# Side-chain changes in a minibinder against a Sel1 repeat protein

Target sequence: MPFTLTAFQARAFDKGFLAYMFNDFDTALKIWKEKAKLGNATAQANIANLYENGNGVLKNNVLAFLWYSLAAENGSATAEKNRDVIESKMTKSELKQAKELTSLCLNSIYKNCGF

Starting binder sequence: SDREEQLEAAEEIAELFIEIFGDDDDEDDYLVFPVSEKMKENKKMVEEAQNKYKQLLEELGMSPEEALDAIEESLEEKAKEKKQ

Predicted starting complex, target first:
């Protein structure tokens, strides 16, 4: 008998996710921005997903790549895979821009990240 | 009371959330894109949860932050019940 919650059940307490489930993307983004500035990989990947799909923001593969890259740097293997997938959909110019923005964001410790 | 109704509605939402997501023991990484597939598979229950959330905001006078806090608290309480 398991005495601990599954990782999925434990993550069900994330208020950003709850807001996302309810289509309250503005609230989800607000919550995840605060966590992402502290280096939270899950929040960074979730912001990337909002930009990839245009949920509460204009769809933007450059910013999606940026936020997936940050999440990968902070330990999200899933974000690394999603970054590679979205890379395949980007032009060389978009990819160059995304890599430059990612470097600026990392060098500023999440202060200059294209919000 | 309005508070009792707020907490009951939040609990109903938490129950729907657990029904939608709670039986997936193999999910190790919580990200919105795997979750969105679960939402598509359970569209009717997701819509029910969304409607109850709107009720919390529009009819029972909770702010989004208050409603999310109440749902999170109910999820946490239910998680403790399963720990045994």
């Amino acid at each position: 008998m398991p005495f601990t919650l599954t990782a999925f059940q434990a993550r069900a307490f994330d208020k950003g996710f709850l807001a996302y489930m309810f289509n309250d993307f503005d609230t989800a983004l607000k919550i995840w921005k605060e966590k992402a500035k502290l280096g939270n990989a899950t929040a960074q990947a979730n912001i990337a997903n909002l930009y990839e799909n245009g949920n509460g923001v204009l769809k933007n593969n450059v910013l999606a790549f940026l936020w997936y890259s940050l999440a990968a740097e902070n330990g999200s293997a899933t974000a690394e895979k999603n970054r590679d997938v979205i890379e395949s959909k980007m032009t060389k110019s978009e990819l160059k821009q995304a890599k430059e923005l990612t470097s600026l964001c990392l060098n500023s410790i999440y202060k200059n990240c294209g919000f | 009371s309005d508070r009792e109704e707020q907490l009951e509605a939040a609990e109903e939402i938490a129950e729907l959330f657990i029904e939608i997501f709670g039986d997936d023991d193999d999910e190790d990484d919580y990200l919105v894109f795997p979750v969105s597939e679960k939402m598509k598979e359970n569209k009717k229950m997701v819509e029910e949860a969304q409607n109850k959330y709107k009720q919390l905001l529009e009819e029972l006078g909770m702010s989004p932050e208050e409603a999310l806090d109440a749902i999170e608290e109910s999820l946490e309480e239910k998680a403790k019940e399963k720990k045994q």

The target was a bacterial Sel1 repeat family protein, and the binder an 84-residue design with four helices. In the starting model, the binder lay across target Phe17, Leu18, Met21 and Phe22, with target Lys15 and Asp24 nearby. A binder loop and the second helix extended toward target Asn46, Asn49 and Thr78. All structures and binding effects described here were computed, and none was measured in an experiment.

Each variant was made from, and compared with, the best design so far. Changed residues always belong to the binder.

## The helical contact surfaces

The first variant combined Phe17 to Tyr, Ser36 to Arg and Glu76 to Ile. Binder Phe17, in the first helix, had rested against target Phe17, Leu18 and Met21. Ser36, in the second, had grazed target Tyr20, and Glu76, in the fourth, had met target Phe13. Computed binding went up, and all three changes were carried forward. Tyr17 kept the ring's contacts and added a hydrogen bond to the backbone of target Ala12, while Arg36 bonded to target Asn49 and Ile76 stayed against Phe13. Either new bond may have helped, though neither was tested alone.

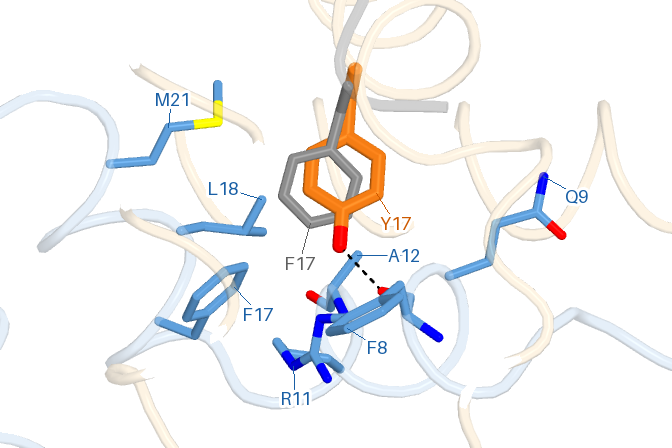
Phe17 to Tyr beside target Ala12, Phe17, Leu18 and Met21, with the old side chain gray, the new one orange and target residues blue. Dashes in these pictures mark polar contacts in a single prediction; the text goes by what most predictions agree on, which may be fewer bonds.

Next came Phe33 to Tyr, Ile71 to Lys and Lys83 to Gln. The original residues had contacted target Thr78 and Asn82, Phe22, and Phe3, respectively. This variant fell far behind in the prediction and could not be placed reliably on the target. Putting a charge against the nonpolar Phe22 ring was one plausible cause.

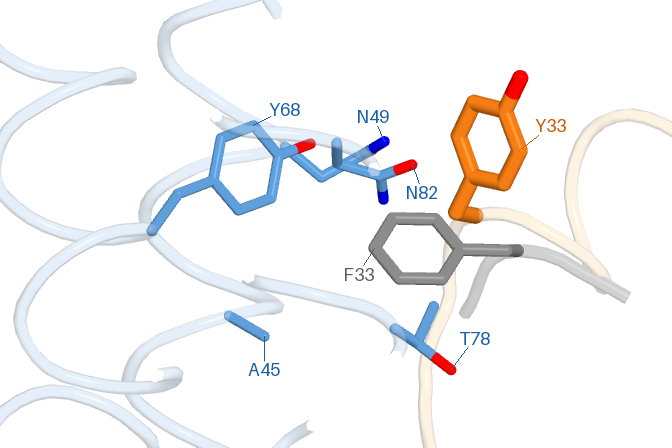
Phe33 to Tyr near target Asn49, Thr78 and Asn82.

Val32 to Pro was paired with Glu72 to Met. Val32 had touched target Phe17, Tyr20 and Asn49 and made a backbone hydrogen bond to Asn46; Glu72 had lain against target Lys15. Predicted binding was essentially unchanged. Proline, which has no backbone NH, retained only Asn49, while Met72 spread across target Phe13, Asp14 and Lys15. The gain may have offset the loss.

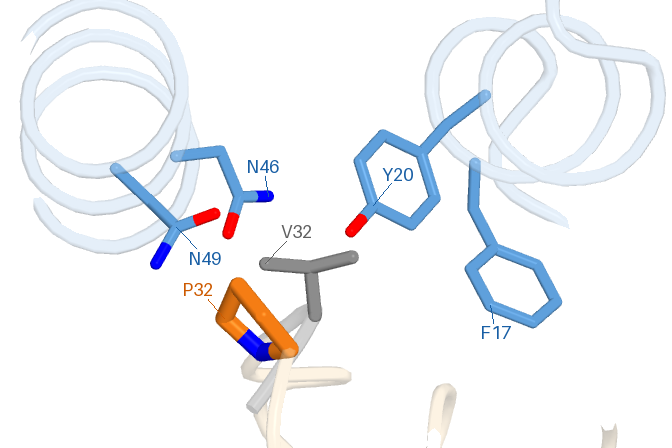
Val32 to Pro with target Phe17, Tyr20, Asn46 and Asn49.

Another variant carried Ala49 to Pro, Tyr53 to Gln and Ala79 to Ile. In the third helix, Ala49 had brushed target Met21 and Phe22, and Tyr53 had leaned on Phe22 and hydrogen-bonded to Asp24. Ala79 had no consistent partner. The calculation strongly disfavored the combination and gave no dependable arrangement of the complex. Proline could have disrupted the helix, and glutamine removed an aromatic contact, but the effects could not be separated.

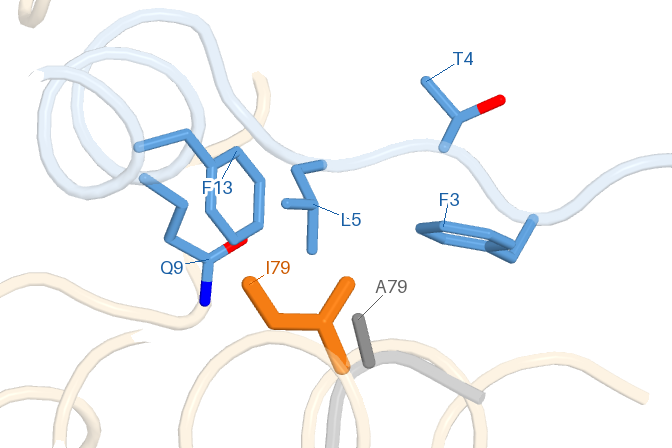
Ala79 to Ile, shown in an overlay with target Phe3, Leu5, Gln9 and Phe13.

## The loop after the first helix

Asp26 to Glu lengthened an acidic residue that had only skimmed target Ala7 and Phe8. The predicted effect was neutral. Glu26 found no lasting partner, suggesting that this position contributed little.

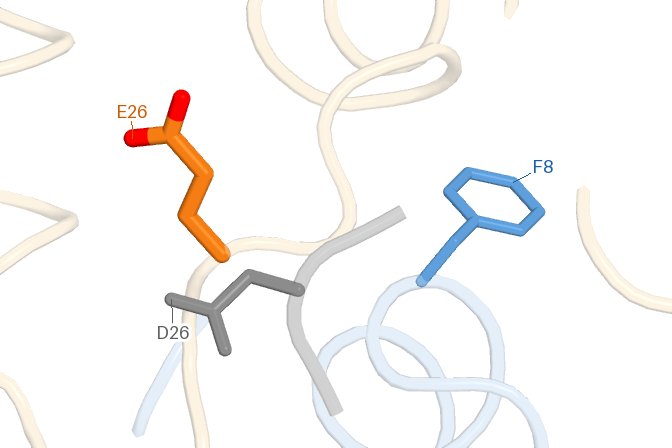
Asp26 to Glu near target Phe8.

Glu27 to Leu replaced its neighbor, which had been in marginal contact with target Ala7. Computed binding stayed about level. Leu27 met target Arg11, and binder Asp24 gained a backbone hydrogen bond to that arginine, but binder Leu31 left target Thr42. The loop appeared to have exchanged contacts without net benefit.

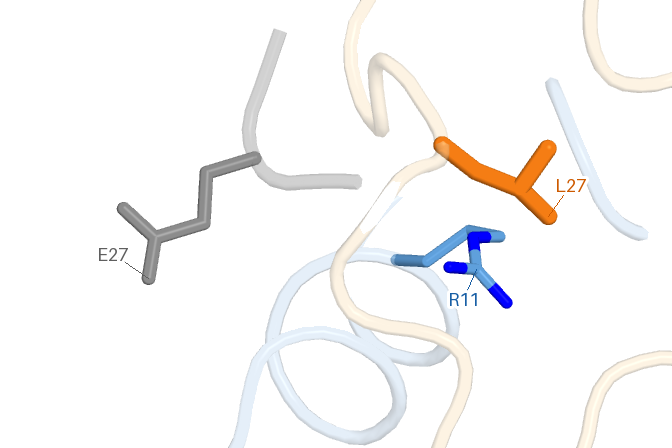
Glu27 to Leu, shown in an overlay with target Arg11.

## Around the target's Phe13 to Asn23 stretch

Val35 to Ala was introduced with Gln50 to Arg. Val35 had touched target Phe17, while Gln50, in the third helix, had lain against target Phe22 and hydrogen-bonded to the Met21 backbone. The variant came out ahead in the prediction and became the best design so far. Ala35 still reached Phe17. Arg50 preserved the glutamine's interactions and added a hydrogen bond to target Asn23. Its longer reach and additional donors offered a likely explanation, although the alanine may also have contributed.

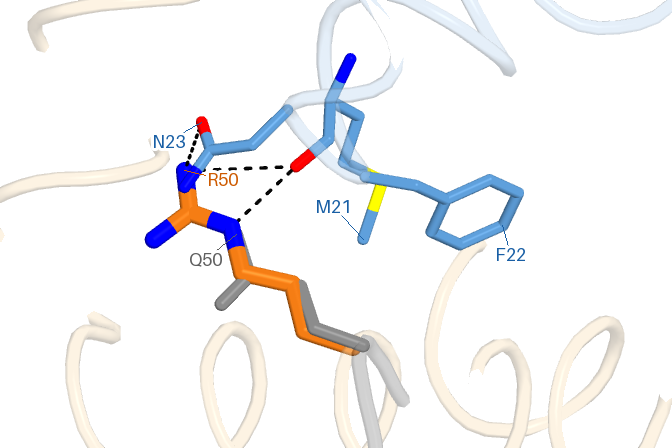
Gln50 to Arg with target Met21, Phe22 and Asn23.

Glu72 to Arg reversed a charge that had sat against target Lys15. The calculation showed no clear preference. Arg72 remained beside the lysine, touched target Phe13 and hydrogen-bonded to its backbone, perhaps compensating for the approach of like charges.

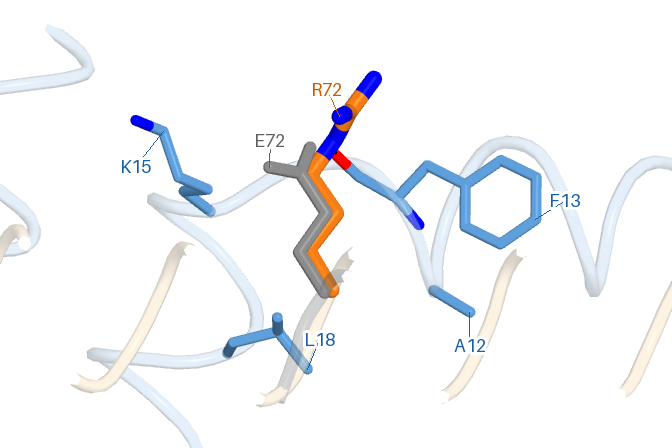
Glu72 to Arg with target Ala12, Phe13, Lys15 and Leu18.

Phe21 to Trp, Glu27 to Tyr and Leu31 to Tyr introduced large rings together. Binder Phe21 had contacted target Arg11, Phe17 and Met21, Glu27 had no regular partner, and Leu31 had spanned target Thr42 and Thr78. Predicted binding hardly moved. Trp21 traded Met21 for target Phe8, Tyr27 reached target Ala7, and Tyr31 kept only Thr42. The added bulk seemed mainly to redistribute contacts.

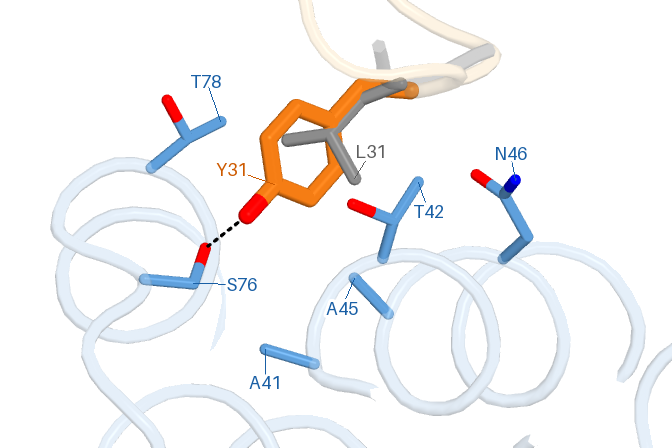
Leu31 to Tyr near target Thr42, Asn46 and Thr78.

In the fourth helix, Leu68 to Ala accompanied Glu72 to Gln. Leu68 had nestled among target Lys15, Leu18, Ala19 and Phe22, and Glu72 had adjoined Lys15. This variant was predicted to bind more weakly. Ala68 reached only Lys15, while Gln72 touched Lys15 and Phe13. Binder Tyr53 also lost target Asp24, and binder Met39 lost target Tyr20. Since position 72 had tolerated arginine, the loss of leucine's nonpolar bulk was the likelier cause.

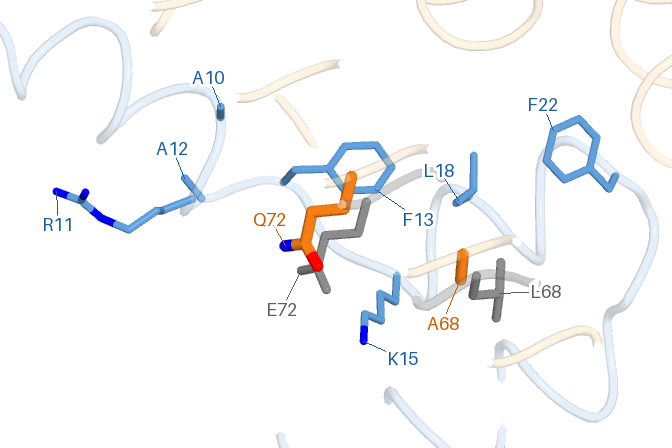
Leu68 to Ala and Glu72 to Gln with target Phe13, Lys15, Leu18 and Phe22.

Tyr17 to Lys was then combined with Leu68 to Met. Tyr17 had been surrounded by target Phe8, Arg11, Phe17, Leu18 and Met21, and Leu68 had occupied its niche between target Lys15 and Phe22. The predicted effect was strongly negative, and the binder's placement became uncertain. Replacing a ring with a charge in largely nonpolar surroundings was probably costly, though the methionine could not be cleared.

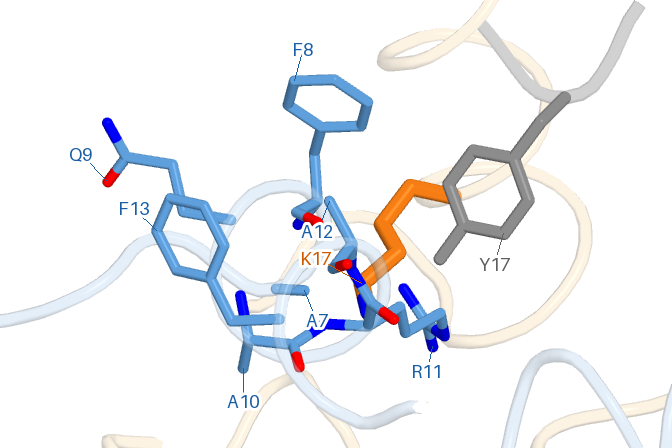
Tyr17 to Lys, shown in an overlay with target Phe8, Arg11, Ala12 and Phe13.

## The loop and second helix

Asp24 to Ala removed a binder carboxylate that had made only glancing contact with target Ala7 and Arg11. The variant came out about even in the prediction. Ala24 had no persistent partner, and binder Tyr17 and Met39 lost target Phe8 and Tyr20, respectively. These contacts appeared dispensable.

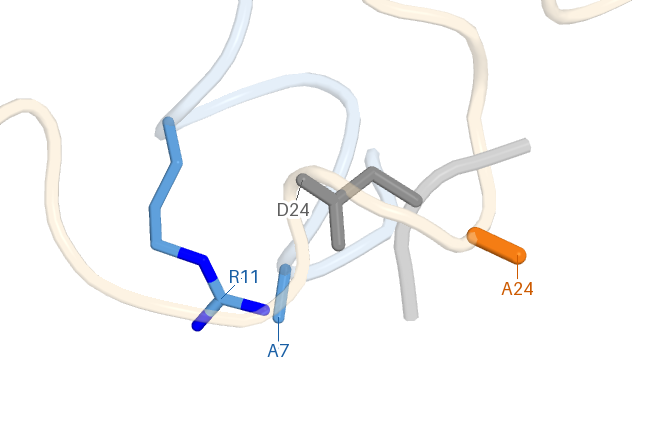
Asp24 to Ala near target Ala7 and Arg11.

Ile18 to Val, Val32 to Ile and Phe33 to Val followed. Ile18 had touched target Phe8; Val32 had met target Tyr20, Trp32, Asn46 and Asn49; and Phe33 had only grazed target Asn49 and Asn82. Computed binding held steady. Val18 lost Phe8, Ile32 reproduced the valine's contacts, including the backbone bond to Asn46, and Val33 stayed peripheral. A ring at position 33 thus seemed unnecessary.

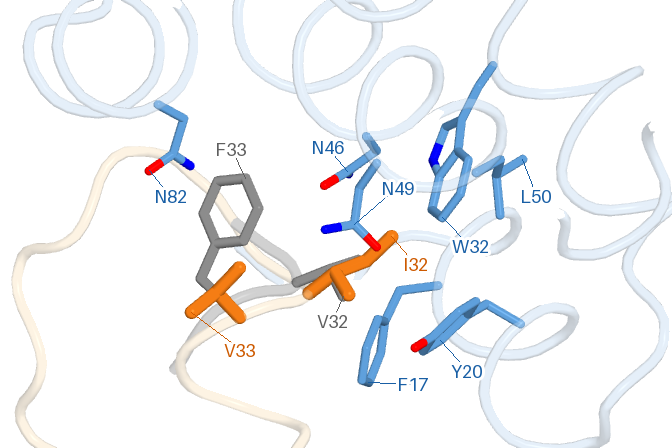
Val32 to Ile and Phe33 to Val with target Tyr20, Trp32, Asn46, Asn49 and Asn82.

## The fourth helix

Ile71 to Met altered a residue that had rested on target Phe22. Computed binding went down. Met71 still touched the ring, and the only contact lost was between binder Tyr53 and target Asp24, so the contacts explained little. The branched, less flexible isoleucine may have fitted better.

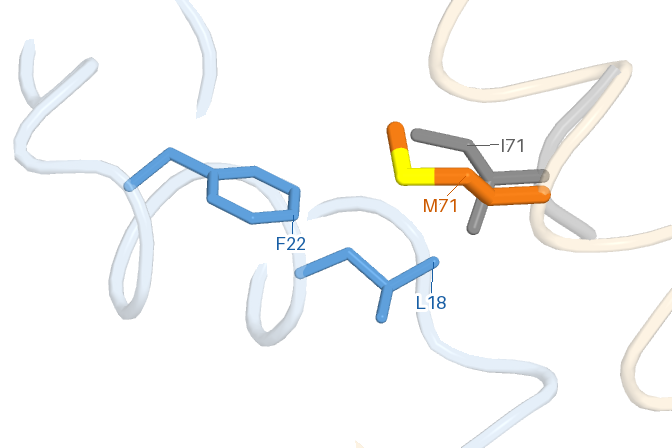
Ile71 to Met with target Leu18 and Phe22.

Leu75 to Phe enlarged a side chain that had contacted target Ala12 and Leu18. The calculation neither favored nor disfavored it. Phe75 met target Phe13 instead, and binder Tyr30 picked up Ala12, while binder Tyr17 and Met39 lost target Phe8 and Tyr20. The position apparently accommodated either nonpolar shape.

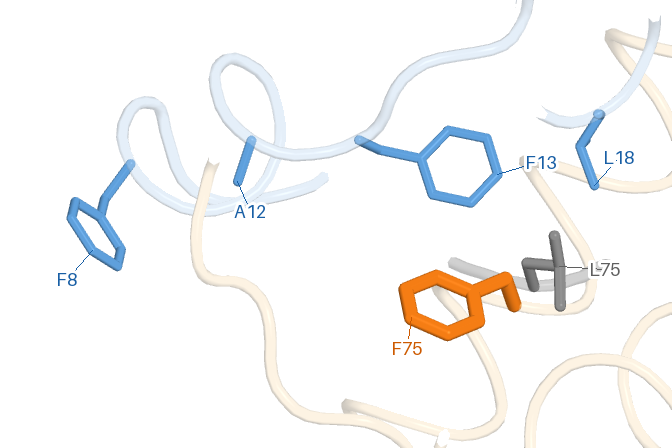
Leu75 to Phe with target Phe8, Ala12, Phe13 and Leu18.

## The second helix and the target's asparagines

Ala35 to Glu, Arg36 to Tyr and Asp69 to Thr were made together. Ala35 had touched target Phe17, Arg36 had lightly brushed target Tyr20, Asn49 and Asn53, and Asp69 had formed a salt bridge with target Lys15. The variant came out behind in the prediction. Glu35 gained a salt bridge to target Arg11 and Tyr36 skimmed Tyr20, while Thr69 kept only a hydrogen bond to Lys15. Binder Val32 lost target Tyr20, Trp32 and its bond to Asn46. A shifted second helix or the lost charge pair may have outweighed the new bridge.

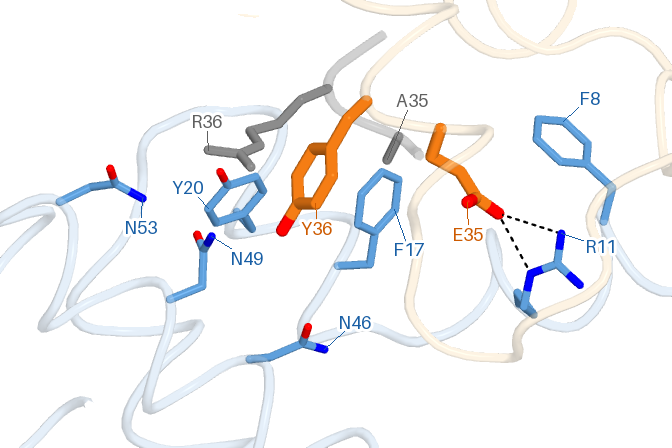
Ala35 to Glu and Arg36 to Tyr with target Arg11, Phe17, Tyr20 and Asn49.

Phe33 to Glu placed a carboxylate where the ring had made slight contact with target Asn49 and Asn82. The variant was predicted to bind more tightly and was kept. Glu33 hydrogen-bonded to Asn82, although binder Tyr17 lost target Phe8. An acceptor probably suited the asparagine's amide better than the ring or the earlier valine had.

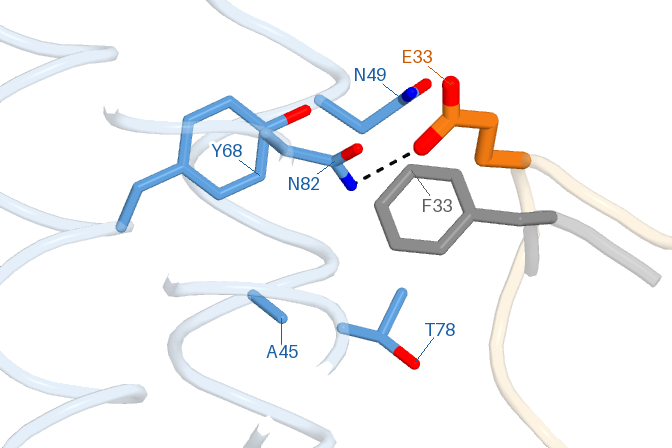
Phe33 to Glu with target Asn49, Tyr68, Thr78 and Asn82.

## The resulting interface

The Glu33 variant was the best design overall. It carried Tyr17, Glu33, Ala35, Arg36, Arg50 and Ile76, and came out far ahead of the start in the prediction, with a confidently modelled interface.

Final binder sequence: SDREEQLEAAEEIAELYIEIFGDDDDEDDYLVEPAREKMKENKKMVEEARNKYKQLLEELGMSPEEALDAIEESLIEKAKEKKQ

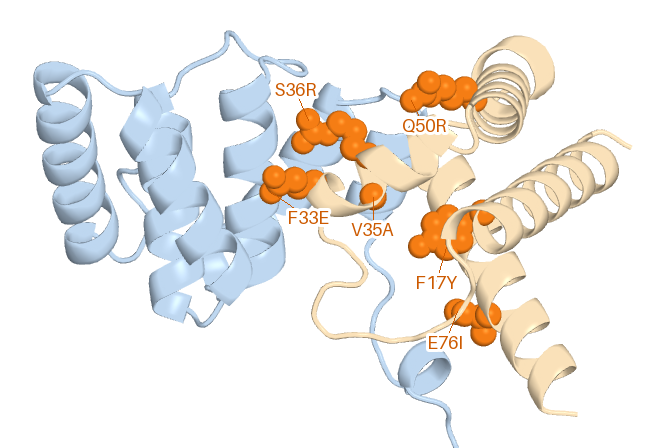
The final complex, with the target pale blue, the binder pale orange and side chains that differ from the start as orange spheres.

The predictions favored nonpolar cover for target Phe17, Leu18, Met21 and Phe22, supplied by aromatic residues at binder positions 17, 21 and 53, leucine at 68 and isoleucine at 71. Around this patch they favored specific polar partners: Arg50 for target Asn23 and the Met21 backbone, and Glu33 for target Asn82. The best design also retained Tyr53 against target Asp24, Asp69 against target Lys15, and the Val32 backbone bond to target Asn46. Binder positions 24, 26, 27, 72 and 75 tolerated the replacements tried.

The calculation disfavored methionine at position 71 on its own. Other warnings came from combined changes and were less certain: lysine at 17 or 71, alanine at 68, proline at 49, loss of the ring at 53, and the combination of Glu35, Tyr36 and Thr69. Overall, the predictions favored preserving the close nonpolar fit and adding hydrogen bonds at its edges.